Mutating a nanobody against a VapC family toxin

The target is a type II toxin-antitoxin system VapC family toxin from a Planctomycetaceae bacterium.

Target sequence: MSGSPPVGDPGAHVTPSAPSAPSALPQILVPDACMGVKWFVPETDAADARRLLAPRFSLHVPTSFFTESASVLQRKVAVDGTLSEADGLAAFQLLRTVPVTVHPTTPLLEAASRIGVRYRRPVYDSLYLVLASSLGGRVVTADKRLYHGAHGGPLDFLVLWVTDPL

Starting nanobody, numbered sequentially along the chain: EVQLAESGGGLVEPGGSLRLSCAASGRFIIIITMGWGRQAPGKQRELVATIWSGGSIDYVDSVKGRFTISRDNAKNTVYLQMNSLKPEDTAVYYCNAFVKTRSGRFEDSWGQGTQVTVSS

Computed backbone of the complex, before any changes:
């Protein structure tokens, strides 16, 4: 159960976390690429990241999530040497089988650019934040730059750390 | 849908060795990773070693060079060779498997645990 206030976003419903009333809608989460990779490779906090795969969550990502995830896996294979080529390919193939709702990146770009300028955040990070805001959901991340760029400021209500209570 | 059966724990003197094993069974399409976590008294469980089906391996820093994980994919079995054991390695060790089930869901399963005690 999340202690965060509901996000007042047009067209999105975020159910309250009241314990005595069942929710009719799944909780909306927006995992970033680092979370998606953690599901399928041996990494710190992988068990916490895998909590997002529970059926009570509705997972949403922008299309760019897959490009970023492929880039993270390529680095682990070709630069860090911590992941074999076969395991990197298998991890990406498995990632594509996760039941997520994919949102086209292009329609999000104007809002992401505005958020990036206003809050001095990279556009790629802002895409996740804009998507979460539009859906009344929360970004879940293990990327310290994304998290600390939003946590403790005006966008705090949109982010969760990988180990936070869900 | 997945059952994990651990064995090999026990009492050992500092500097000693133990070998843990764990067999997975159940209704799964693929076992994506197998691994070992441990929980010392008063602490949260932490993953210690993980092995991917293609052989990629990760260890926490405190066990690198002392612990070796290996996997037999045909038997759905994972092993942890623990050498140069220290009193701080004392914990309940749990087998872990992350699987894609026959229903298409992903499941992160843990065994019942086996006690490892390193004491003089």
């Amino acid at each position: 159960m999340s202690g965060s206030p509901p996000v007042g976003d047009p067209g999105a419903h975020v159910t309250p976390s009241a314990p005595s009333a069942p929710s009719a809608l799944p909780q909306i989460l927006v995992p970033d690429a680092c979370m998606g990779v953690k599901w399928f490779v041996p990494e710190t906090d992988a068990a916490d990241a895998r909590r997002l795969l529970a059926p009570r969550f509705s997972l949403h990502v922008p299309t760019s999530f897959f490009t970023e995830s492929a880039s993270v896996l390529q680095r682990k294979v070709a630069v860090d040497g911590t992941l074999s080529e076969a395991d990197g390919l298998a991890a990406f193939q498995l990632l594509r089988t996760v039941p997520v709702t994919v949102h086209p990146t292009t329609p999000l770009l104007e809002a992401a650019s505005r958020i990036g300028v206003r809050y001095r955040r990279p556009v790629y990070d802002s895409l996740y934040l804009v998507l979460a805001s539009s859906l009344g959901g929360r970004v879940v991340t293990a990327d310290k730059r994304l998290y600390h760029g939003a946590h403790g400021g005006p966008l705090d209500f949109l982010v969760l750390w990988v180990t936070d209570p869900l | 849908e997945v059952q994990l059966a651990e064995s090999g724990g026990g009492l050992v003197e500092p500097g000693g060795s133990l070998r843990l094993s764990c067999a997975a069974s159940g209704r799964f399409i693929i076992i994506i990773t197998m691994g070992w976590g441990r929980q010392a008294p008063g602490k949260q469980r932490e993953l210690v070693a993980t092995i991917w089906s293609g052989g990629s391996i990760d260890y926490v820093d405190s066990v690198k060079g002392r612990f070796t994980i290996s996997r037999d994919n045909a038997k759905n079995t994972v092993y942890l060779q623990m050498n140069s054991l220290k009193p701080e390695d004392t914990a309940v060790y749990y087998c872990n498997a992350f699987v894609k089930t026959r229903s298409g869901r992903f499941e992160d399963s843990w065994g019942q645990g086996t006690q490892v005690t390193v004491s003089s």

All structures and binding effects here are computed estimates, which only experiments could confirm.

1. We begin with F98L+V99T in CDR3, which is predicted to weaken binding relative to the starting design, our first incumbent. The binder's F98 rests against target F40, R50 and L53. Leucine no longer reaches L53, and the binder's F106 loses that residue too, although some contacts form elsewhere. The smaller side chain may cover this patch less well, but V99T could also matter, even though neither valine nor threonine steadily touches the target.

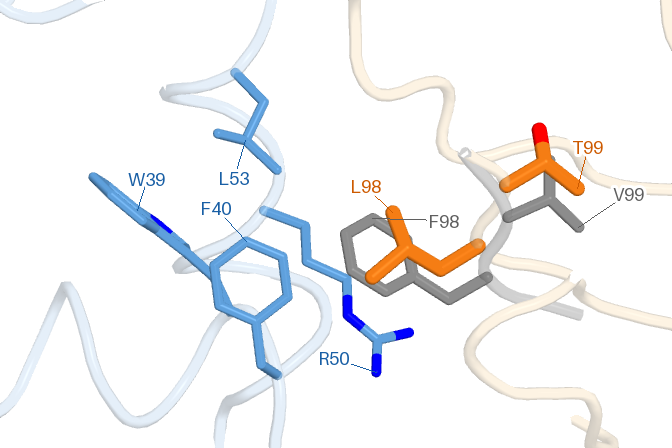
F98L+V99T is shown with old side chains in gray, new ones in orange and target W39, F40, R50 and L53 in blue. Only one of the repeated predictions is pictured each time, with dashes for its possible hydrogen bonds; some don't hold up in repeat predictions, and the text doesn't count them.

2. T50P+G55T+F106L is strongly disfavored by the calculation. In the incumbent, CDR2's T50 meets target P42, G55 grazes target D87, and CDR3's F106 covers target F40, L53 and V98. The mutant cannot be placed reliably, so its contacts are unknown. Proline may distort a strand, threonine may strain a turn, or the aromatic ring may be missed.

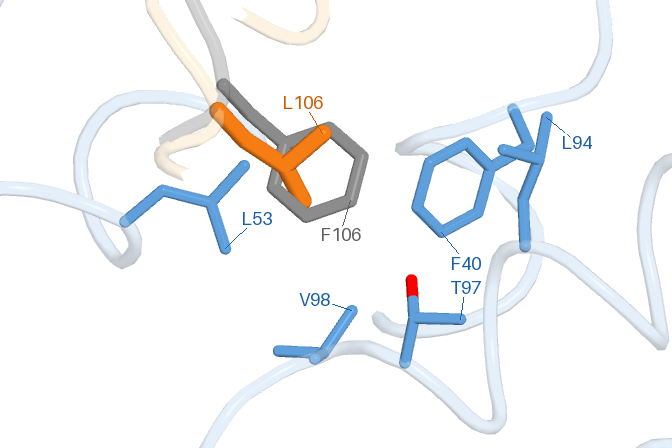
F106L is shown with target F40, L53, L94, T97 and V98.

3. With G55R+K100I, the nanobody is much less likely to bind, by the model. The original residues only brush the target, G55 at D87 and K100 at T97, and no dependable complex emerges for the mutant. Such light contacts do not explain so large an effect; altered loop shapes are one possibility.

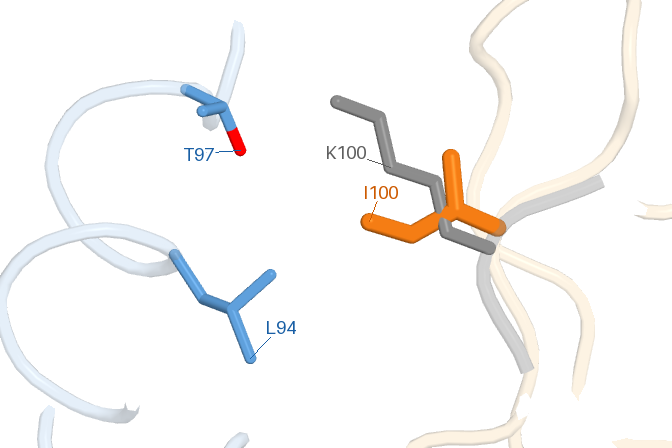
K100I appears beside target L94 and T97.

4. I32L+T50F is computed to be unfavorable. In CDR1, leucine keeps isoleucine's hydrophobic contacts with target F40 and L94. At binder position 50, threonine's packing against target P42 gives way to a ring that only skims target P42 and R50. That suggests a poor fit for phenylalanine, though the two mutations are not separated.

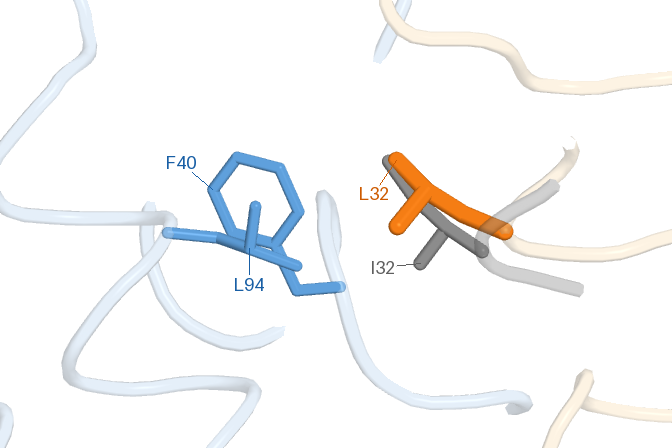
I32L is drawn with target F40 and L94.

5. Next comes W52L+S56N in CDR2, which is expected to enhance affinity and becomes the incumbent. Tryptophan spreads over target residues from F40 and P42 to A91 and L94 and hydrogen-bonds to D87, whereas leucine meets just P42 and D87. Asparagine gives up serine's hydrogen bonds to target D87 and packs against it instead. It keeps the contact with target L83 and the bond to the S84 backbone, and adds bonds to the T82 backbone and S84 side chain. Its longer amide may suit this loop well enough to offset the lost ring.

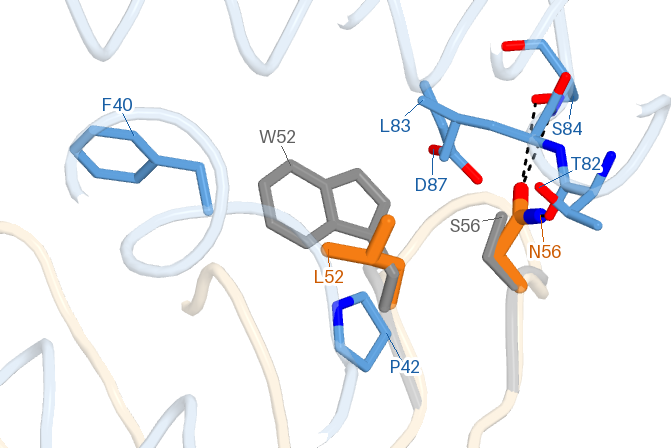
W52L+S56N is shown near target P42, T82, L83, S84 and D87, with the old binder laid onto the new pose.

6. N56I+D108Q is predicted to weaken binding sharply, and the model finds no convincing arrangement for it. Isoleucine cannot reproduce N56's side-chain hydrogen bonds to target T82 and S84, while neutral glutamine cannot form the salt bridge from CDR3's D108 to target R50. Either loss could be responsible.

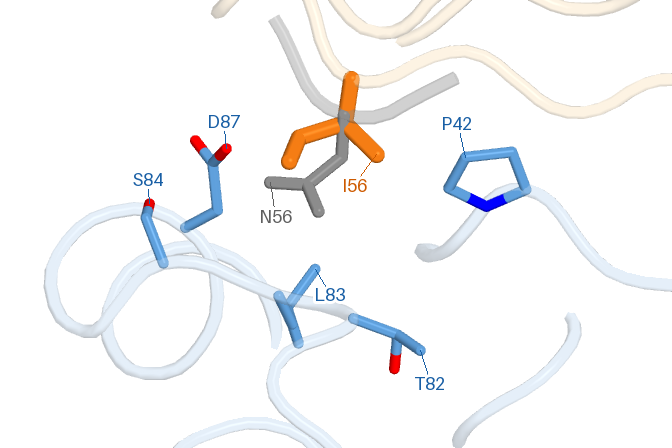
N56I appears with target P42, T82, L83, S84 and D87.

7. The CDR3 pair R105Q+F106Y is disfavored by the calculation. Glutamine still lies against target P55, as arginine does. Tyrosine retains target F40 and L53 but loses V98, so its hydroxyl may be unwelcome on this nonpolar surface. Removing the neighboring positive charge may also contribute.

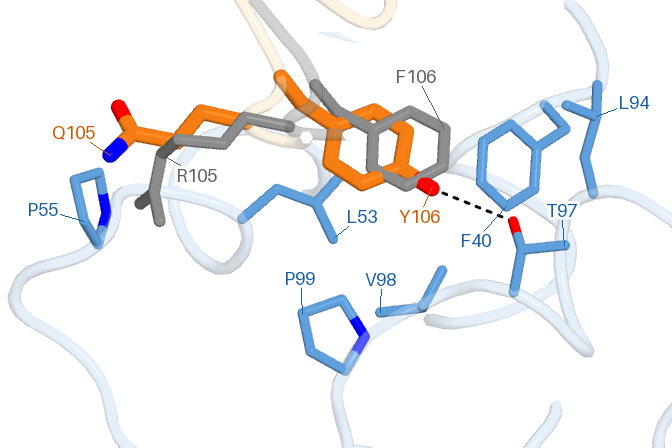
R105Q+F106Y is shown among target F40, L53, P55 and V98.

8. L52Y+F98V is expected to reduce affinity greatly. The incumbent's L52 sits against target P42 and D87, and its F98 spans target F40, R50 and L53. With no trustworthy structure for the mutant, we can only infer that valine is too short for that span, or that tyrosine fits poorly in the revised CDR2.

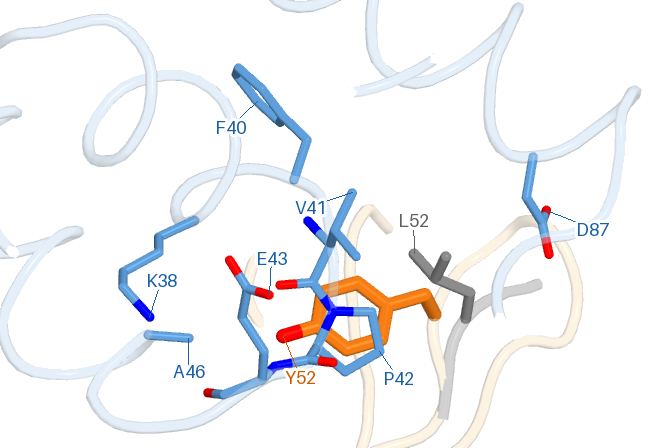
L52Y is laid onto the earlier design's pose, near target F40, V41, P42, E43 and D87.

9. For T33L+F98L, predicted binding is about the same, and the incumbent stays. Binder position 33, in CDR1, grazes target R50 with either residue, and leucine also brushes target W39. L98 again loses target L53, and CDR2 sheds some contacts. New packing may compensate: the binder's L47, F106 and D108 settle against target A47, L94 and R50, respectively. Losing the ring at 98 is thus tolerable in this combination.

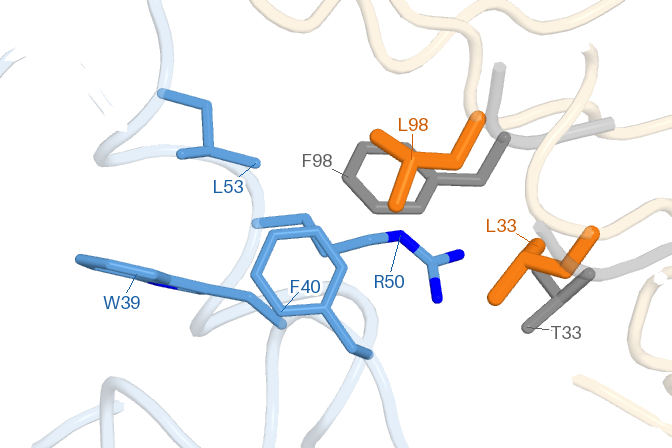
T33L+F98L is drawn with target W39, F40, R50 and L53.

10. G54Y+R105W leaves expected affinity essentially unchanged and is not carried forward. In CDR2, tyrosine preserves glycine's backbone hydrogen bond to target D87 and adds packing along A86, D87 and A90. Tryptophan extends from arginine's partner, target P55, to L53, A54 and P99. Both rings find room, and the contacts do not explain why the extra coverage brings no computed gain.

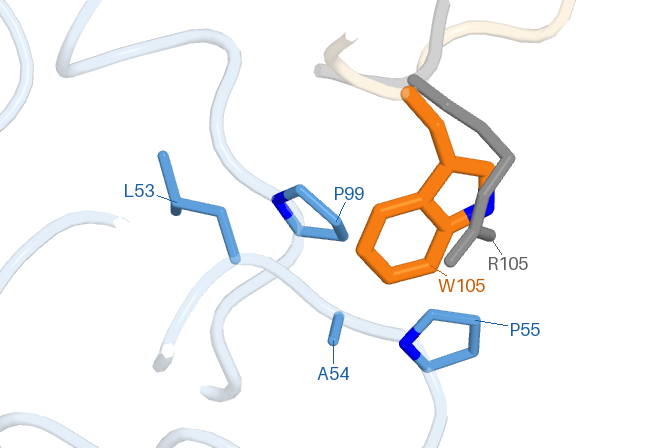
R105W appears beside target L53, A54, P55 and P99.

11. The mutant T50I+F106N is far less likely to bind, by the model, and its position on the target is uncertain. It replaces both the threonine next to target P42 and the ring covering target F40, L53 and V98. A small polar amide is plausibly a poor match for that hydrophobic patch, although T50I may share the blame.

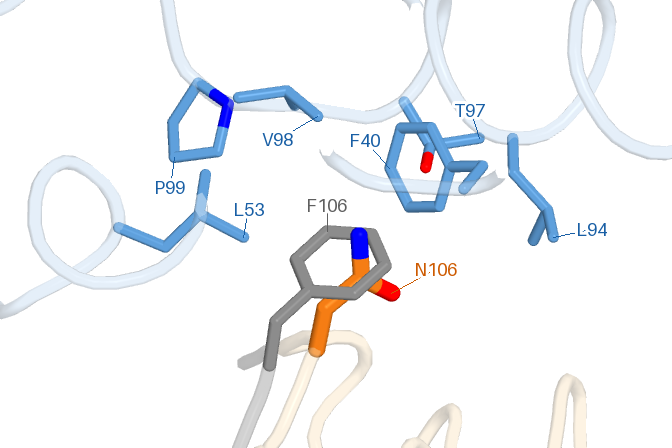
F106N is shown with target F40, L53, L94 and V98.

12. N56L+F98L is computed to be highly unfavorable, with no reliable complex to inspect. Leucine at 56 is close to asparagine in size but lacks the amide that bonds to target T82 and S84. F98L removes the ring that reaches target L53, yet is less damaging in mutants 1 and 9. Together with mutant 6, this points toward a need for hydrogen bonding at 56, without isolating it.

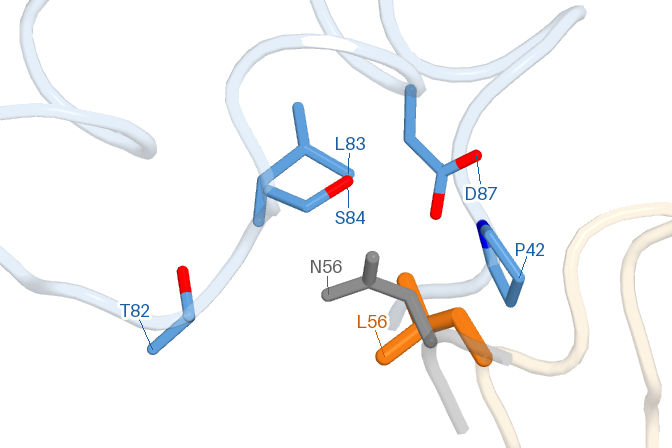
N56L is drawn near target P42, T82, L83, S84 and D87.

13. T33I+T50M+D58K is predicted to strengthen binding, and all three mutations enter the incumbent. Methionine keeps threonine's contact with target P42 and reaches A46, perhaps because a flexible, unbranched chain can follow this surface. I33 lightly touches target W39 and F40 as well as R50. CDR2's K58 stays on target P42, where reversing the charge may suit the nearby acidic E43. Meanwhile, the binder's D108 gains packing against target R50, and N56 loses its packing with target D87 and its bond to the S84 side chain.

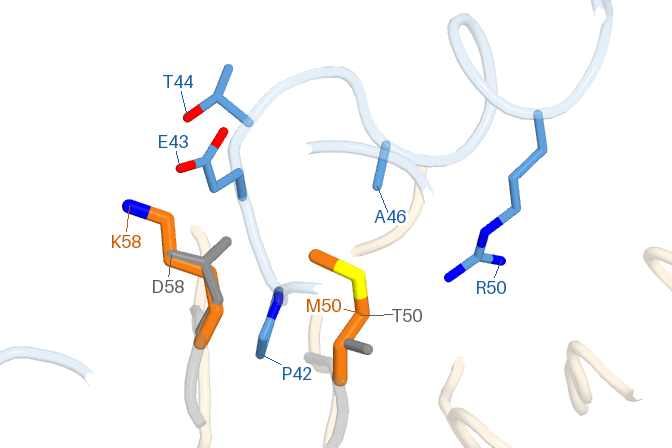
T50M+D58K is shown with target P42, E43, T44, A46 and R50.

14. I30R+G55S is favored by the calculation and takes over as incumbent. CDR1's I30 has no lasting target contact, but arginine lies against target L94, probably using the nonpolar part of its long chain. Serine loses glycine's faint touch on target D87, while the neighboring N56 gains target P42. The benefit could come from the added reach, a small CDR2 adjustment, or both.

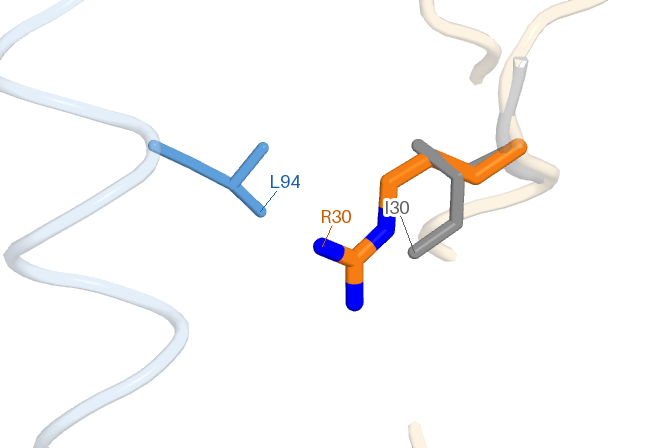
I30R appears next to target L94.

15. L52I+K100A is expected to reduce affinity substantially. Isoleucine meets the same target residues as leucine, P42 and D87. Alanine loses the hydrogen bond that K100 now makes to target T97, and the binder's K58 slips off target E43. Those losses may account for the drop, though isoleucine's branching near the backbone could also disturb CDR2.

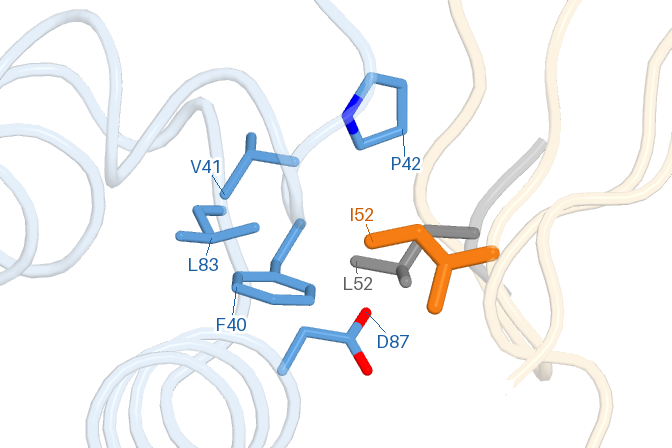
L52I is drawn with target F40, V41, P42, L83 and D87.

16. With F98I+R105L, binding is predicted to weaken markedly. The incumbent's F98 touches target W39, F40, R50 and L53, of which isoleucine retains only R50. L105 leaves target P55 and merely skims P99. The binder also loses D108's salt bridge to target R50 and R30's contact with target L94, suggesting that the disruption spreads across the interface.

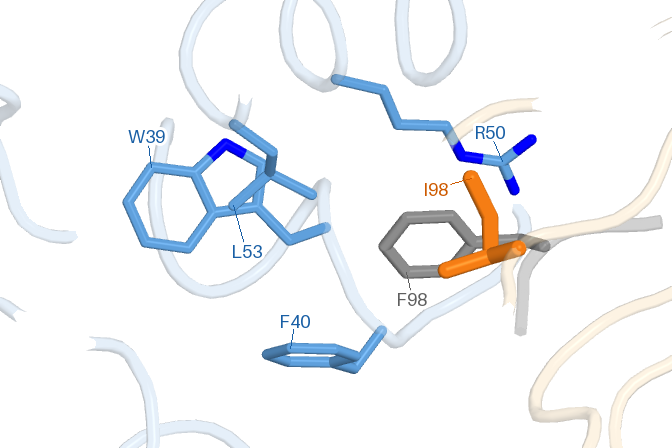
F98I is shown beside target W39, F40, R50 and L53.

17. S53T+F106L is computed to be unfavorable. In CDR2, threonine preserves serine's hydrogen bond to target D87. Leucine at 106 keeps target F40 and picks up L53, but gives up L94 and V98. Reduced coverage of that patch is the likelier cause, although threonine's extra methyl may play a part.

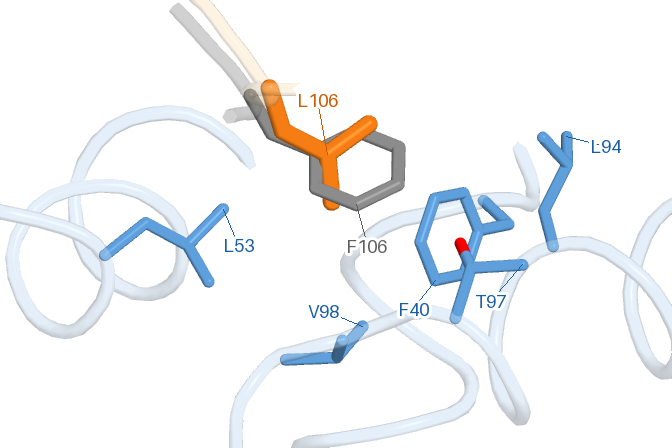
F106L appears among target F40, L53, L94, T97 and V98.

The best design overall is mutant 14, which carries I30R+T33I+T50M+W52L+G55S+S56N+D58K. It is strongly favored over the starting nanobody by the calculation, and its interface is predicted with confidence.

Final sequence: EVQLAESGGGLVEPGGSLRLSCAASGRFIRIIIMGWGRQAPGKQRELVAMILSGSNIKYVDSVKGRFTISRDNAKNTVYLQMNSLKPEDTAVYYCNAFVKTRSGRFEDSWGQGTQVTVSS

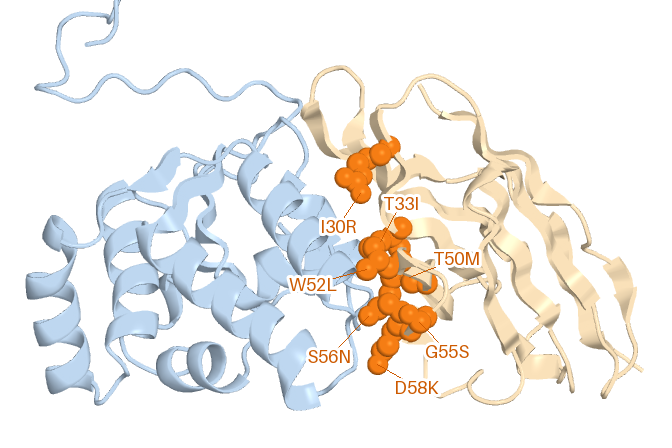
The whole final complex is shown with the target in pale blue, the binder in pale orange and side chains that differ from the start as orange spheres.

So what does this target want from a binder? Because the mutations come in groups, preferences at single positions are inferences. The predictions favor hydrophobic cover around target F40, supplied by the binder's I32, I33, F98 and F106. Phenylalanine is the safest choice at both CDR3 sites: every mutant replacing F106 is disfavored, and replacing F98 is at best neutral.

Around target P42, the predictions favor leucine at binder position 52, flexible methionine at 50 and lysine at 58, near target E43. Arginine at 30 extends the interface over target L94. They also favor keeping the polar links from binder to target: N56 to the T82 backbone, S53 to D87, K100 to T97, and N96 and the acidic D108 to R50.

The changes to avoid, by the model, are aliphatic residues at binder position 56, beta-branched residues at 98, smaller or more polar residues at 106, and nonpolar replacements for K100. Large rings at 54 and 105 are tolerated, but touching more of the target does not in itself improve predicted binding.